Target, a DUF86 domain-containing protein from Desulfovibrionaceae: MNKTDLGIFKLLDDMRISSERILATLEGQTRESFLDSEASWAAQDIIARRLSIIGEAAASLSRKYPDFCEKHPEIPFRVIIGMRNILVHDYGAIDWMLVWNTIQQDIPPLFAHVCSLMQLLDAD

Starting nanobody (VHH): QVQLVESGGGLVQPGGSLRLSCAASGFITRSRLMSWVRQAPGEGFEWVSSIIGNYGTIDGDSAKGRFTTSRDDAKNTLYLQMSNLQPEDTGVYYCATFAVYPEYYPKGSWGQGTQVTVSS

Predicted complex (target, then binder):
Amino acid sequence: MNKTDLGIFKLLDDMRISSERILATLEGQTRESFLDSEASWAAQDIIARRLSIIGEAAASLSRKYPDFCEKHPEIPFRVIIGMRNILVHDYGAIDWMLVWNTIQQDIPPLFAHVCSLMQLLDAD
Amino acid sequence: QVQLVESGGGLVQPGGSLRLSCAASGFITRSRLMSWVRQAPGEGFEWVSSIIGNYGTIDGDSAKGRFTTSRDDAKNTLYLQMSNLQPEDTGVYYCATFAVYPEYYPKGSWGQGTQVTVSS
Repeated sequence: MNKTDLGIFKLLDDMRISSERILATLEGQTRESFLDSEASWAAQDIIARRLSIIGEAAASLSRKYPDFCEKHPEIPFRVIIGMRNILVHDYGAIDWMLVWNTIQQDIPPLFAHVCSLMQLLDAD
Repeated sequence: QVQLVESGGGLVQPGGSLRLSCAASGFITRSRLMSWVRQAPGEGFEWVSSIIGNYGTIDGDSAKGRFTTSRDDAKNTLYLQMSNLQPEDTGVYYCATFAVYPEYYPKGSWGQGTQVTVSS
């Protein structure tokens, strides 16, 4: 694997690990149970941290490897970076309903696409 | 040790069906993202589909509407049901996952593949 592919692979791996942990943390949760902060504050903290890591990795990919990102529109980089910006800049009012909807809609496809790209990069 | 063994490939006519199997050992498939990947002759690898724990499946463009990925937890076995097969589906089909321990350098674990040939 050349130096460019190794750089991309590492950032994708950051996204893979955090996607996996998000889905594992929410296994068996409902919308109602996740939104109950008194019962689910630990899961909420894990999710916010992991989404921020994914967003930071996506921002780094977009900055350092823009051609790769243009080649792979199956990863919604703008949406992912946008979520991280909200989490980083709006400390007092995280919209946990929006977070829940983003996870259900976007994290499973992201996880699958990131894993597939890493497998294909490693195979070359 | 992680091991993946694909089977069920063969020669089929256009429009036909095949069911591929991937027997896994050394880890629990339910706890990992599992994927089907294929390689056509003289081509690169193409992602076909993934299954994620109890969440469900994510299909690549080639799989949508024709292929169904499933898992039998009791047998620790992944399946790919393929229908309406066409000559462009010809290739070697692999099941794949990542290493069991993420602290190791993450390398894909692949089976040996099973050949699918679609021709008249």

The site is largely helical. The starting binder places Leu33 of CDR1, Ile52, Tyr55 and Ile58 of CDR2, and Phe98 of CDR3 against a surface that includes target Pro108, Phe111, Ala112, Cys115 and Met118. Other parts of CDR3 reach target Phe9 and Asp13, and the framework also contributes. Residues are numbered sequentially along each chain.

All structures and binding changes here are computational predictions, not measurements. Each step mutates the parent sequence, the best design up to that point, and is compared with it.

## Step 1: positions 33, 105 and 107

Leu33Gln/Tyr105Leu/Lys107Tyr ranks far worse and is discarded. The variant cannot be placed reliably on the target. In the parent sequence, Leu33 rests against target Phe111, Ala112 and Cys115, Tyr105 meets target Phe9, and Lys107 grazes target Asp122. A polar amide plausibly suits the nonpolar patch at position 33 poorly, although the mutations cannot be separated.

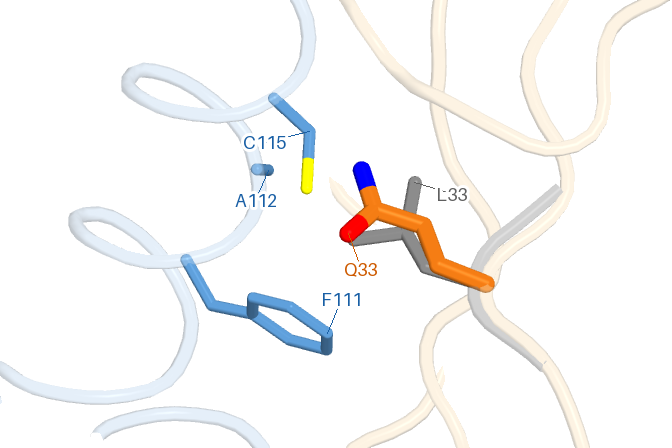
Leu33Gln laid onto the earlier pose beside target Phe111, Ala112 and Cys115, with the old side chain gray, the new one orange and target residues blue. The close-ups each come from a single predicted structure, whose polar contacts are dashed; the discussion ignores those that don't recur across predictions.

## Step 2: positions 58, 98 and 105

Ile58Tyr/Phe98Leu/Tyr105Phe also ranks far worse, leaving the starting design in place. No dependable complex emerges, so the new contacts are unknown. Originally, Ile58 covers target Pro108, Pro109 and Ala112, while Phe98 spans target Arg16, Cys115, Met118 and Gln119. Losing that ring or the Tyr105 hydroxyl could matter, as could the added bulk at 58.

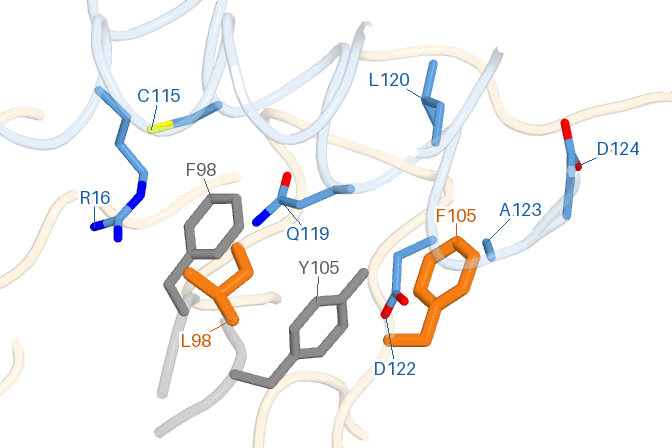
Phe98Leu/Tyr105Phe laid onto the earlier pose, with target residues including Arg16, Cys115, Gln119 and Asp122.

## Step 3: position 58

Ile58Tyr alone ranks better and becomes the parent sequence. The tyrosine keeps the same target partners, Pro108, Pro109 and Ala112, while framework Phe45 loses target Leu120. Aromatic faces stack well against proline rings, which may explain the gain. The result suggests that the setback in step 2 involves the CDR3 mutations.

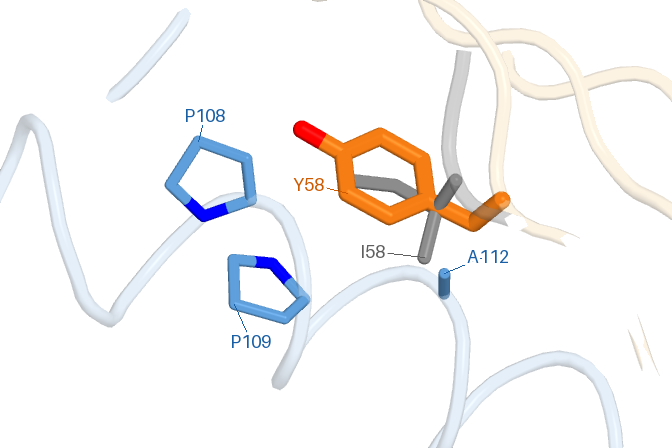
Ile58Tyr beside target Pro108, Pro109 and Ala112.

## Step 4: positions 53, 100 and 102

With Gly53Arg/Val100Ser/Pro102Gly, the design ranks better, and all three mutations are carried forward. Positions 53 and 100 make no consistent contact before or after, and Gly102 only brushes target Ile17, Glu20 and Arg21. The clearer change is at binder Arg32, which gains contact with target Ala24 and Phe111 and a salt bridge to target Glu27. The benefit may therefore be indirect, through resettling of the loops.

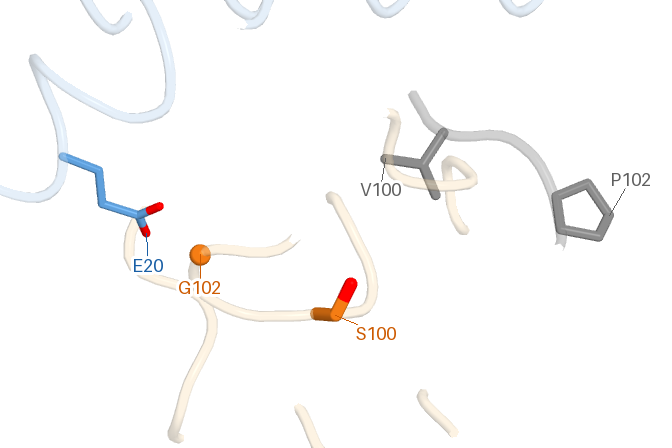
Pro102Gly/Val100Ser near target Glu20, with the old binder laid onto the new pose.

## Step 5: positions 32, 54 and 99

Arg32Leu/Asn54Gly/Ala99Gly ranks better and is adopted as the parent sequence. Leu32 keeps target Glu20, Leu23 and Phe111 but gives up Ala24 and the Glu27 salt bridge. Gly54 lacks the asparagine's hydrogen bond to Glu27, and position 99 stays off the target. Leucine plausibly suits the nonpolar Leu23 and Phe111 better than arginine does, and in this design binder Arg53 pairs with Glu27 instead. No single mutation can be credited.

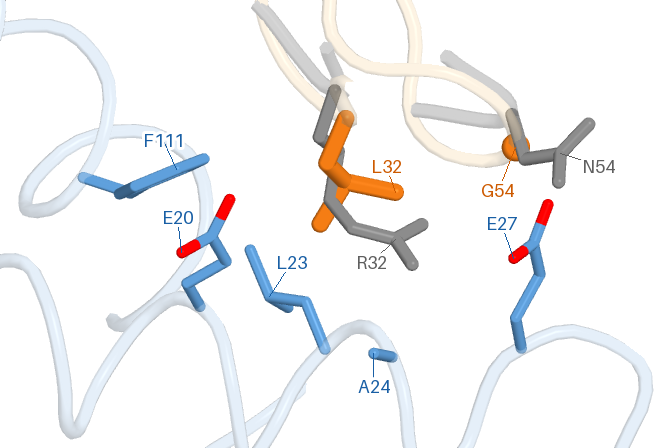
Arg32Leu/Asn54Gly with target Glu20, Leu23, Ala24, Glu27 and Phe111.

## Step 6: position 105

Tyr105Lys ranks about the same and is not retained. In the current parent sequence, Tyr105 lies against target Lys10 and donates or accepts a backbone hydrogen bond with target Asp13. The lysine only skims target Asp13 and Arg16, and binder Tyr104 and Pro106 lose target Ile17 and Arg16, respectively. These CDR3 contacts appear to contribute little.

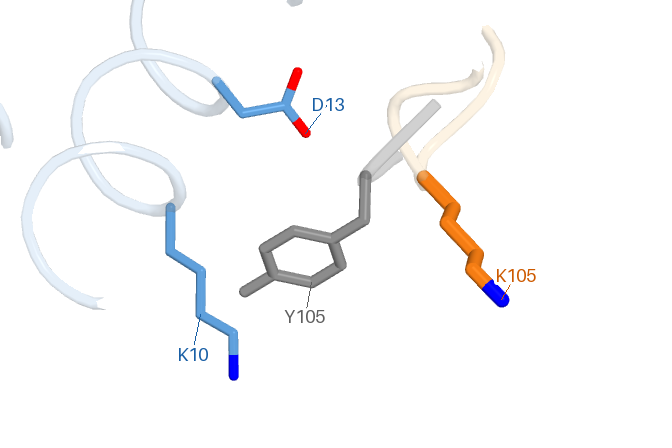
Tyr105Lys near target Lys10 and Asp13.

## Step 7: positions 53, 98 and 100

The variant Arg53Leu/Phe98Leu/Ser100Tyr ranks worse and is dropped. Leu53 cannot form the salt bridge to target Glu27, the smaller Leu98 no longer reaches target Met118, and Tyr100 finds no lasting partner. Binder Tyr101 gains target Arg21, but Tyr104 loses Ile17 and Tyr105 its bond to Asp13. The missing charge and the missing ring are both plausible causes.

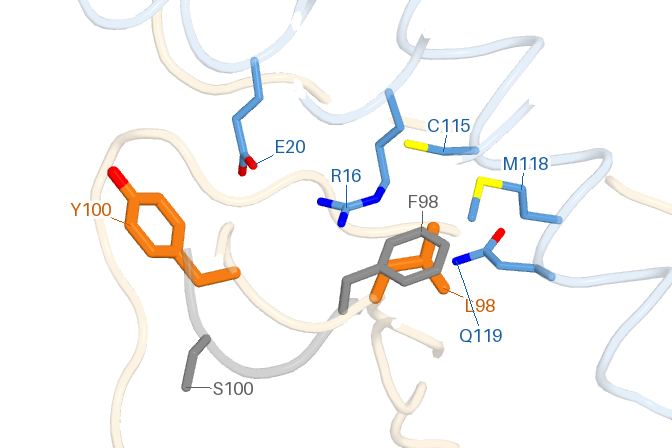
Phe98Leu/Ser100Tyr with target Arg16, Glu20, Cys115, Met118 and Gln119.

## Step 8: position 105

Tyr105Arg leaves the ranking essentially level, so the parent sequence stays. The arginine holds neither of the tyrosine's target partners, Lys10 and Asp13, and binder Tyr104 again leaves target Ile17. As with lysine, a positive charge near Asp13 brings no predicted binding gain, and the aromatic ring seems dispensable.

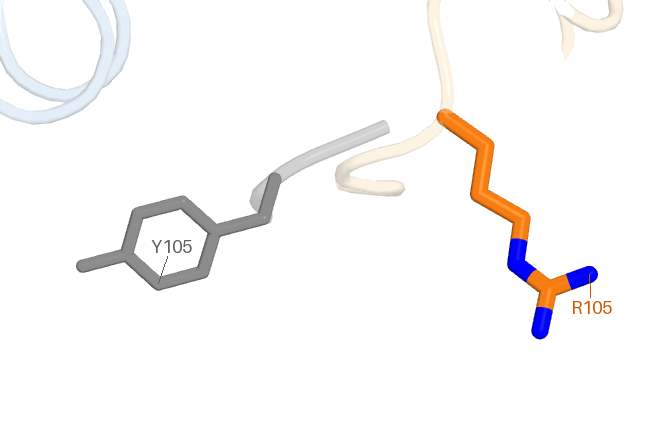
Tyr105Arg with the old binder laid onto the new pose and no target residue close enough to draw.

## Step 9: positions 33, 35 and 52

Leu33Arg/Ser35Asn/Ile52Phe ranks far worse and is rejected. The binding geometry becomes too uncertain to read. In the parent sequence, Leu33 and Ile52 flank target Phe111, Ile52 also meets target Pro108, and Ser35 hydrogen bonds to target Gln119. All three replacements are larger and one is charged, so crowding or burial of charge may be responsible.

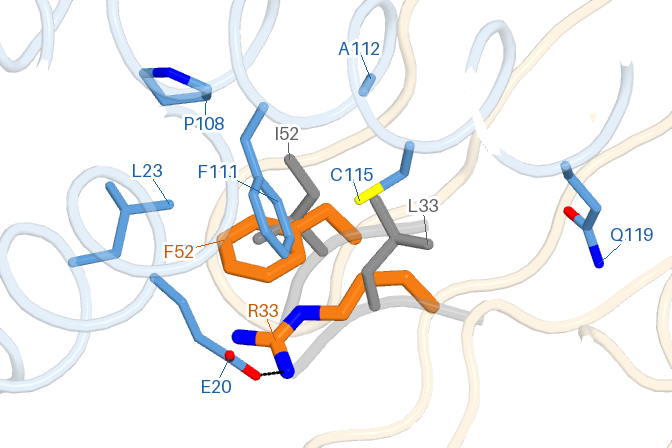
Leu33Arg/Ile52Phe with target residues including Pro108, Phe111, Ala112 and Cys115.

## Step 10: positions 102, 104 and 106

For Gly102Leu/Tyr104Phe/Pro106Ser, the ranking hardly moves, and the parent sequence is kept. Position 102 loses its backbone hydrogen bond to target Glu20. The contacts of position 104 with target Ile17 and of position 106 with target Arg16 become marginal, and binder Tyr105 leaves target Lys10. Such loosening without a penalty suggests that this stretch of CDR3 is peripheral.

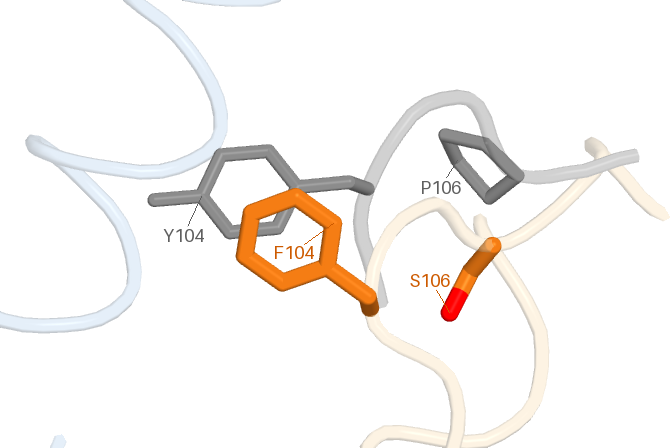
Tyr104Phe/Pro106Ser with the old binder laid onto the new pose and no target residue within drawing range.

## Step 11: positions 53, 55 and 98

Arg53His/Tyr55Ile/Phe98Leu ranks worse than the parent sequence and is set aside. His53 loses the salt bridge to target Glu27. Ile55 still touches target Leu23 and Pro108 but has no hydroxyl to bond with the Leu23 backbone, and binder Leu32 also loses Leu23. Leu98 keeps all the phenylalanine's partners this time, so the lost polar links are the more visible explanation, though a looser fit at 98 remains possible.

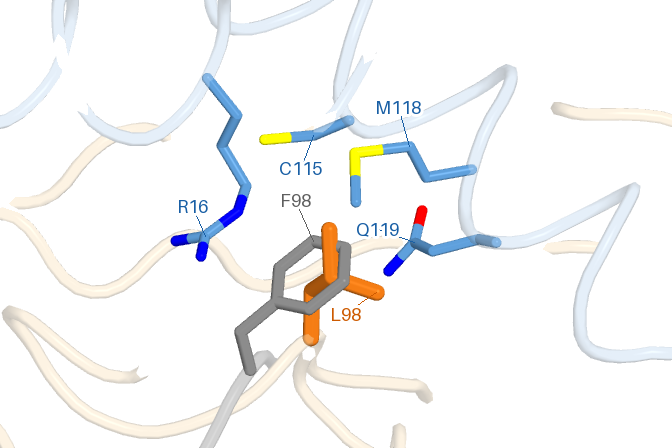
Phe98Leu with target Arg16, Cys115, Met118 and Gln119.

## Step 12: positions 55, 58 and 106

Tyr55Thr/Tyr58Val/Pro106Thr ranks worse and is not carried forward. Thr55 retains target Pro108 but neither touches nor bonds to Leu23, which binder Leu32 also loses. Val58 falls short of Pro108, and Thr106 leaves target Arg16. Binder Tyr105 shifts from target Lys10 to Met118 and Asp122 without making up the difference. Shrinking both CDR2 tyrosines probably leaves the surface around Pro108 poorly covered.

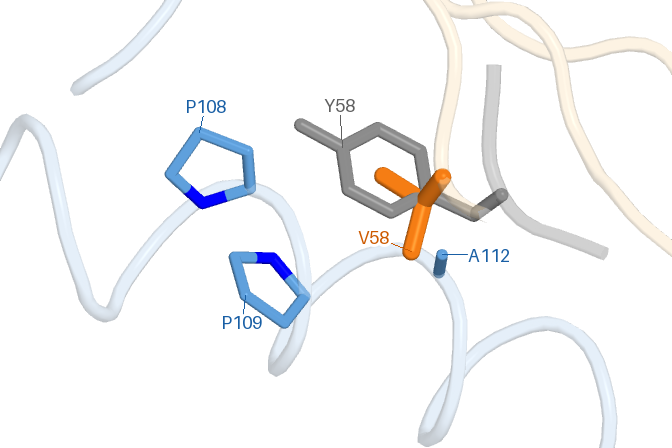
Tyr58Val beside target Pro108, Pro109 and Ala112.

## Step 13: positions 55, 96 and 104

The combination Tyr55Asn/Ala96Tyr/Tyr104Met ranks worse, and the parent sequence stands. Tyr96 hydrogen bonds to the backbone of target Ser116 and lies against Gln119, which alanine only grazes. Met104 trades target Ile17 for Phe9, Met118, Gln119 and Asp122. Asn55, however, keeps only target Pro108. The new contacts may be outweighed by the loss of the link to target Leu23, or may carry strain of their own.

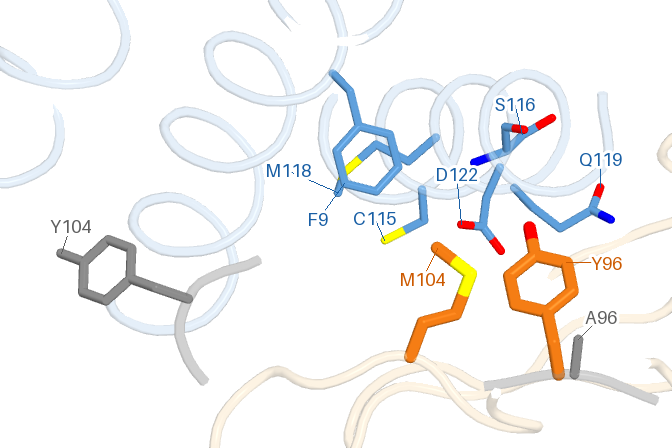
Tyr104Met/Ala96Tyr with target Phe9, Cys115, Ser116, Met118, Gln119 and Asp122, the old binder laid onto the new pose.

## Step 14: position 52

Ile52Asn ranks far worse and is discarded. This mutation alone is enough to leave the binder without a well-defined placement. Isoleucine sits against target Pro108 and Phe111, which offer little hydrogen bonding to an amide of similar size. Position 52 therefore appears to need a nonpolar side chain, although step 9 cautions that a larger one may not serve.

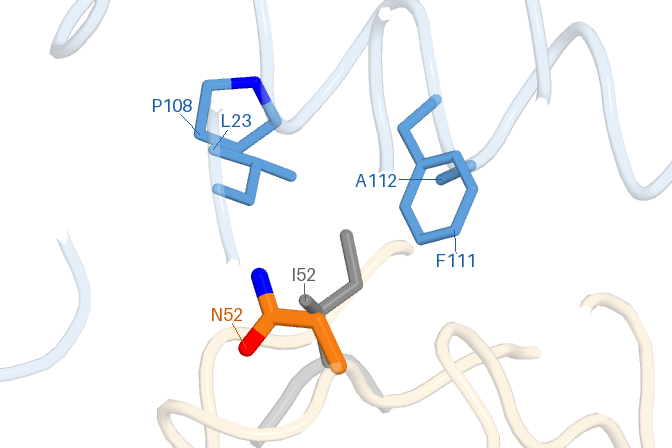
Ile52Asn laid onto the earlier pose, with target Leu23, Pro108, Phe111 and Ala112.

## Step 15: positions 98, 103 and 104

Phe98Met/Glu103Asp/Tyr104Gln ranks on a par with the parent sequence and does not replace it. Met98 loses target Arg16 but keeps Cys115, Met118 and Gln119, and binder Pro106 gains Met118. Asp103 preserves the backbone hydrogen bond to target Arg16, while Gln104 only brushes target Asp13 and Ile17. A long, flexible nonpolar side chain seems able to stand in for the ring at 98.

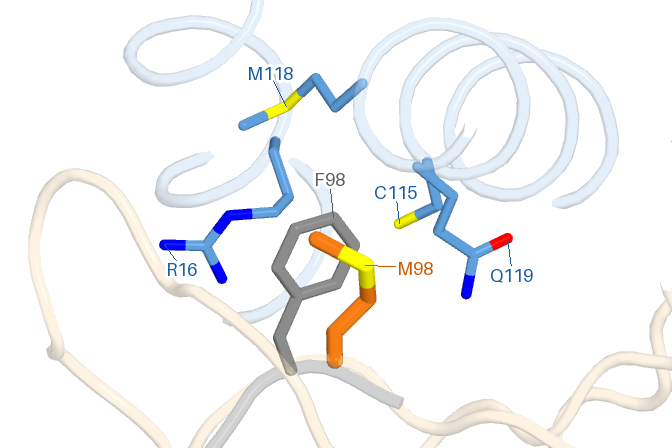
Phe98Met with target Arg16, Cys115, Met118 and Gln119.

## Step 16: position 102

Gly102Asp makes no appreciable difference to the ranking and is not kept. The backbone bond to target Glu20 disappears. Binder Tyr104 and Tyr105 release target Ile17, Lys10 and Asp13, while Pro106 picks up target Phe9 and Asp13. The loop apparently has alternative arrangements of similar merit.

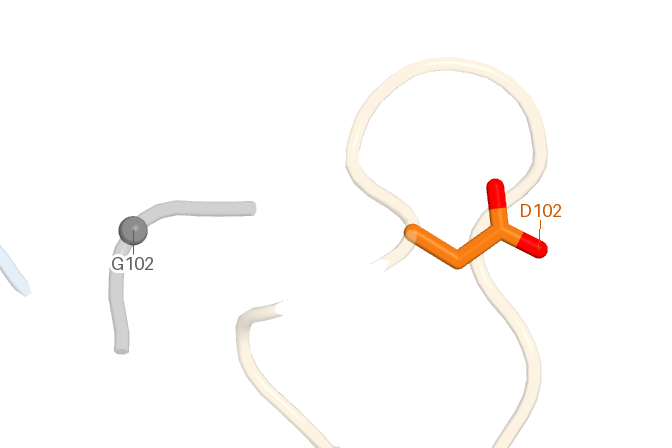
Gly102Asp with the old binder laid onto the new pose and no target residue near enough to show.

## Step 17: positions 55, 58 and 104

Tyr55Asp/Tyr58Phe/Tyr104Asn ranks far worse, so the parent sequence remains. Phe58 preserves the contacts with target Pro108, Pro109 and Ala112, but Asp55 loses both target Leu23 and Pro108. Asn104 leaves target Ile17 and only grazes Arg16, binder Phe98 loses target Met118, and Tyr105 loses Lys10 and Asp13. Since position 104 tolerates other changes, a short, charged side chain at the nonpolar surface facing 55 is the likeliest cause.

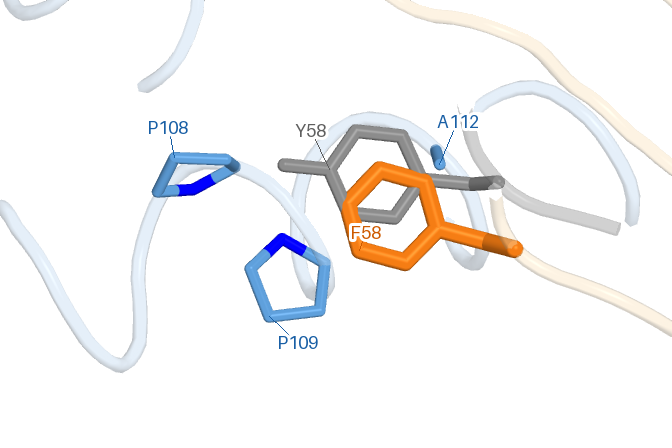
Tyr58Phe beside target Pro108, Pro109 and Ala112.

## Step 18: positions 33, 50 and 106

Leu33Arg/Ser50Leu/Pro106Gly ranks far worse and is rejected. No trustworthy complex is predicted. Arginine again replaces the leucine facing target Phe111, Ala112 and Cys115, and leucine adds bulk where Ser50 lightly meets target Ala112. Pro106, which contacts target Arg16, is replaced without penalty in step 10, so positions 33 and 50 are the stronger suspects.

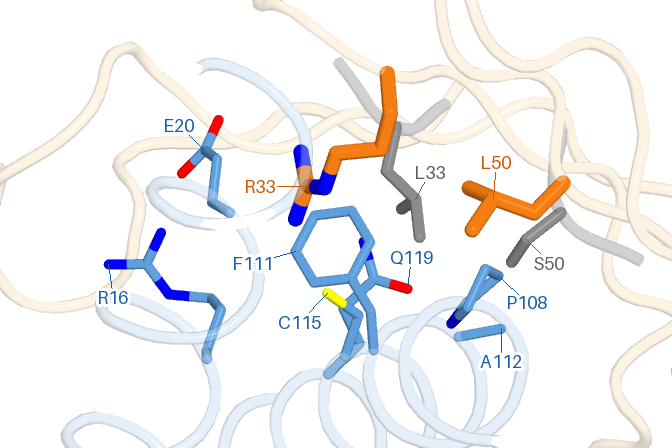
Leu33Arg/Ser50Leu with target residues including Phe111, Ala112, Cys115 and Gln119.

## Final design and target preferences

The best design is the one from step 5, which ranks far better than the start and has a confidently predicted interface. It carries Arg32Leu/Gly53Arg/Asn54Gly/Ile58Tyr/Ala99Gly/Val100Ser/Pro102Gly.

Final sequence: QVQLVESGGGLVQPGGSLRLSCAASGFITRSLLMSWVRQAPGEGFEWVSSIIRGYGTYDGDSAKGRFTTSRDDAKNTLYLQMSNLQPEDTGVYYCATFGSYGEYYPKGSWGQGTQVTVSS

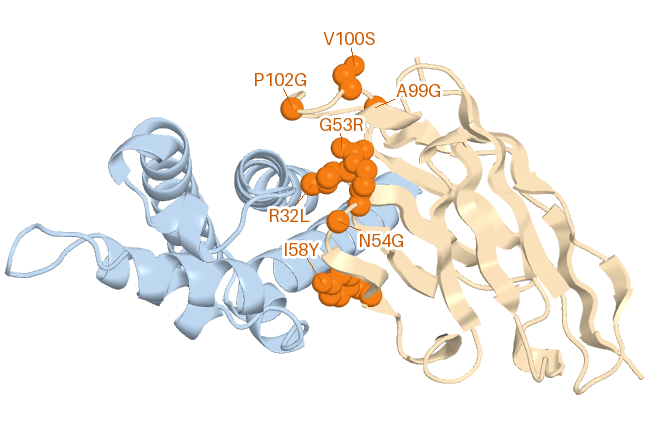
The final complex, with the target pale blue, the binder pale orange and side chains that differ from the start as orange spheres.

The predictions favor close nonpolar coverage of target Leu23, Pro108, Pro109, Phe111, Ala112 and Cys115. Binder Leu32, Leu33 and Ile52 surround Phe111, and Tyr58 covers the prolines. Single mutations support isoleucine over asparagine at 52 and tyrosine over isoleucine at 58.

The remaining preferences are inferred from combined mutations. They favor tyrosine at 55, which spans target Leu23 and Pro108 and bonds to the Leu23 backbone, and arginine at 53, opposite target Glu27. Phenylalanine or methionine suits position 98, whereas every variant with leucine there ranks worse. Binder positions 102 to 106 tolerate varied side chains, with no gain over the final sequence.

The predictions argue against polar or charged residues at 33 and 52, against shorter side chains at 55 and, more tentatively, against added bulk at 35, 50 and 52.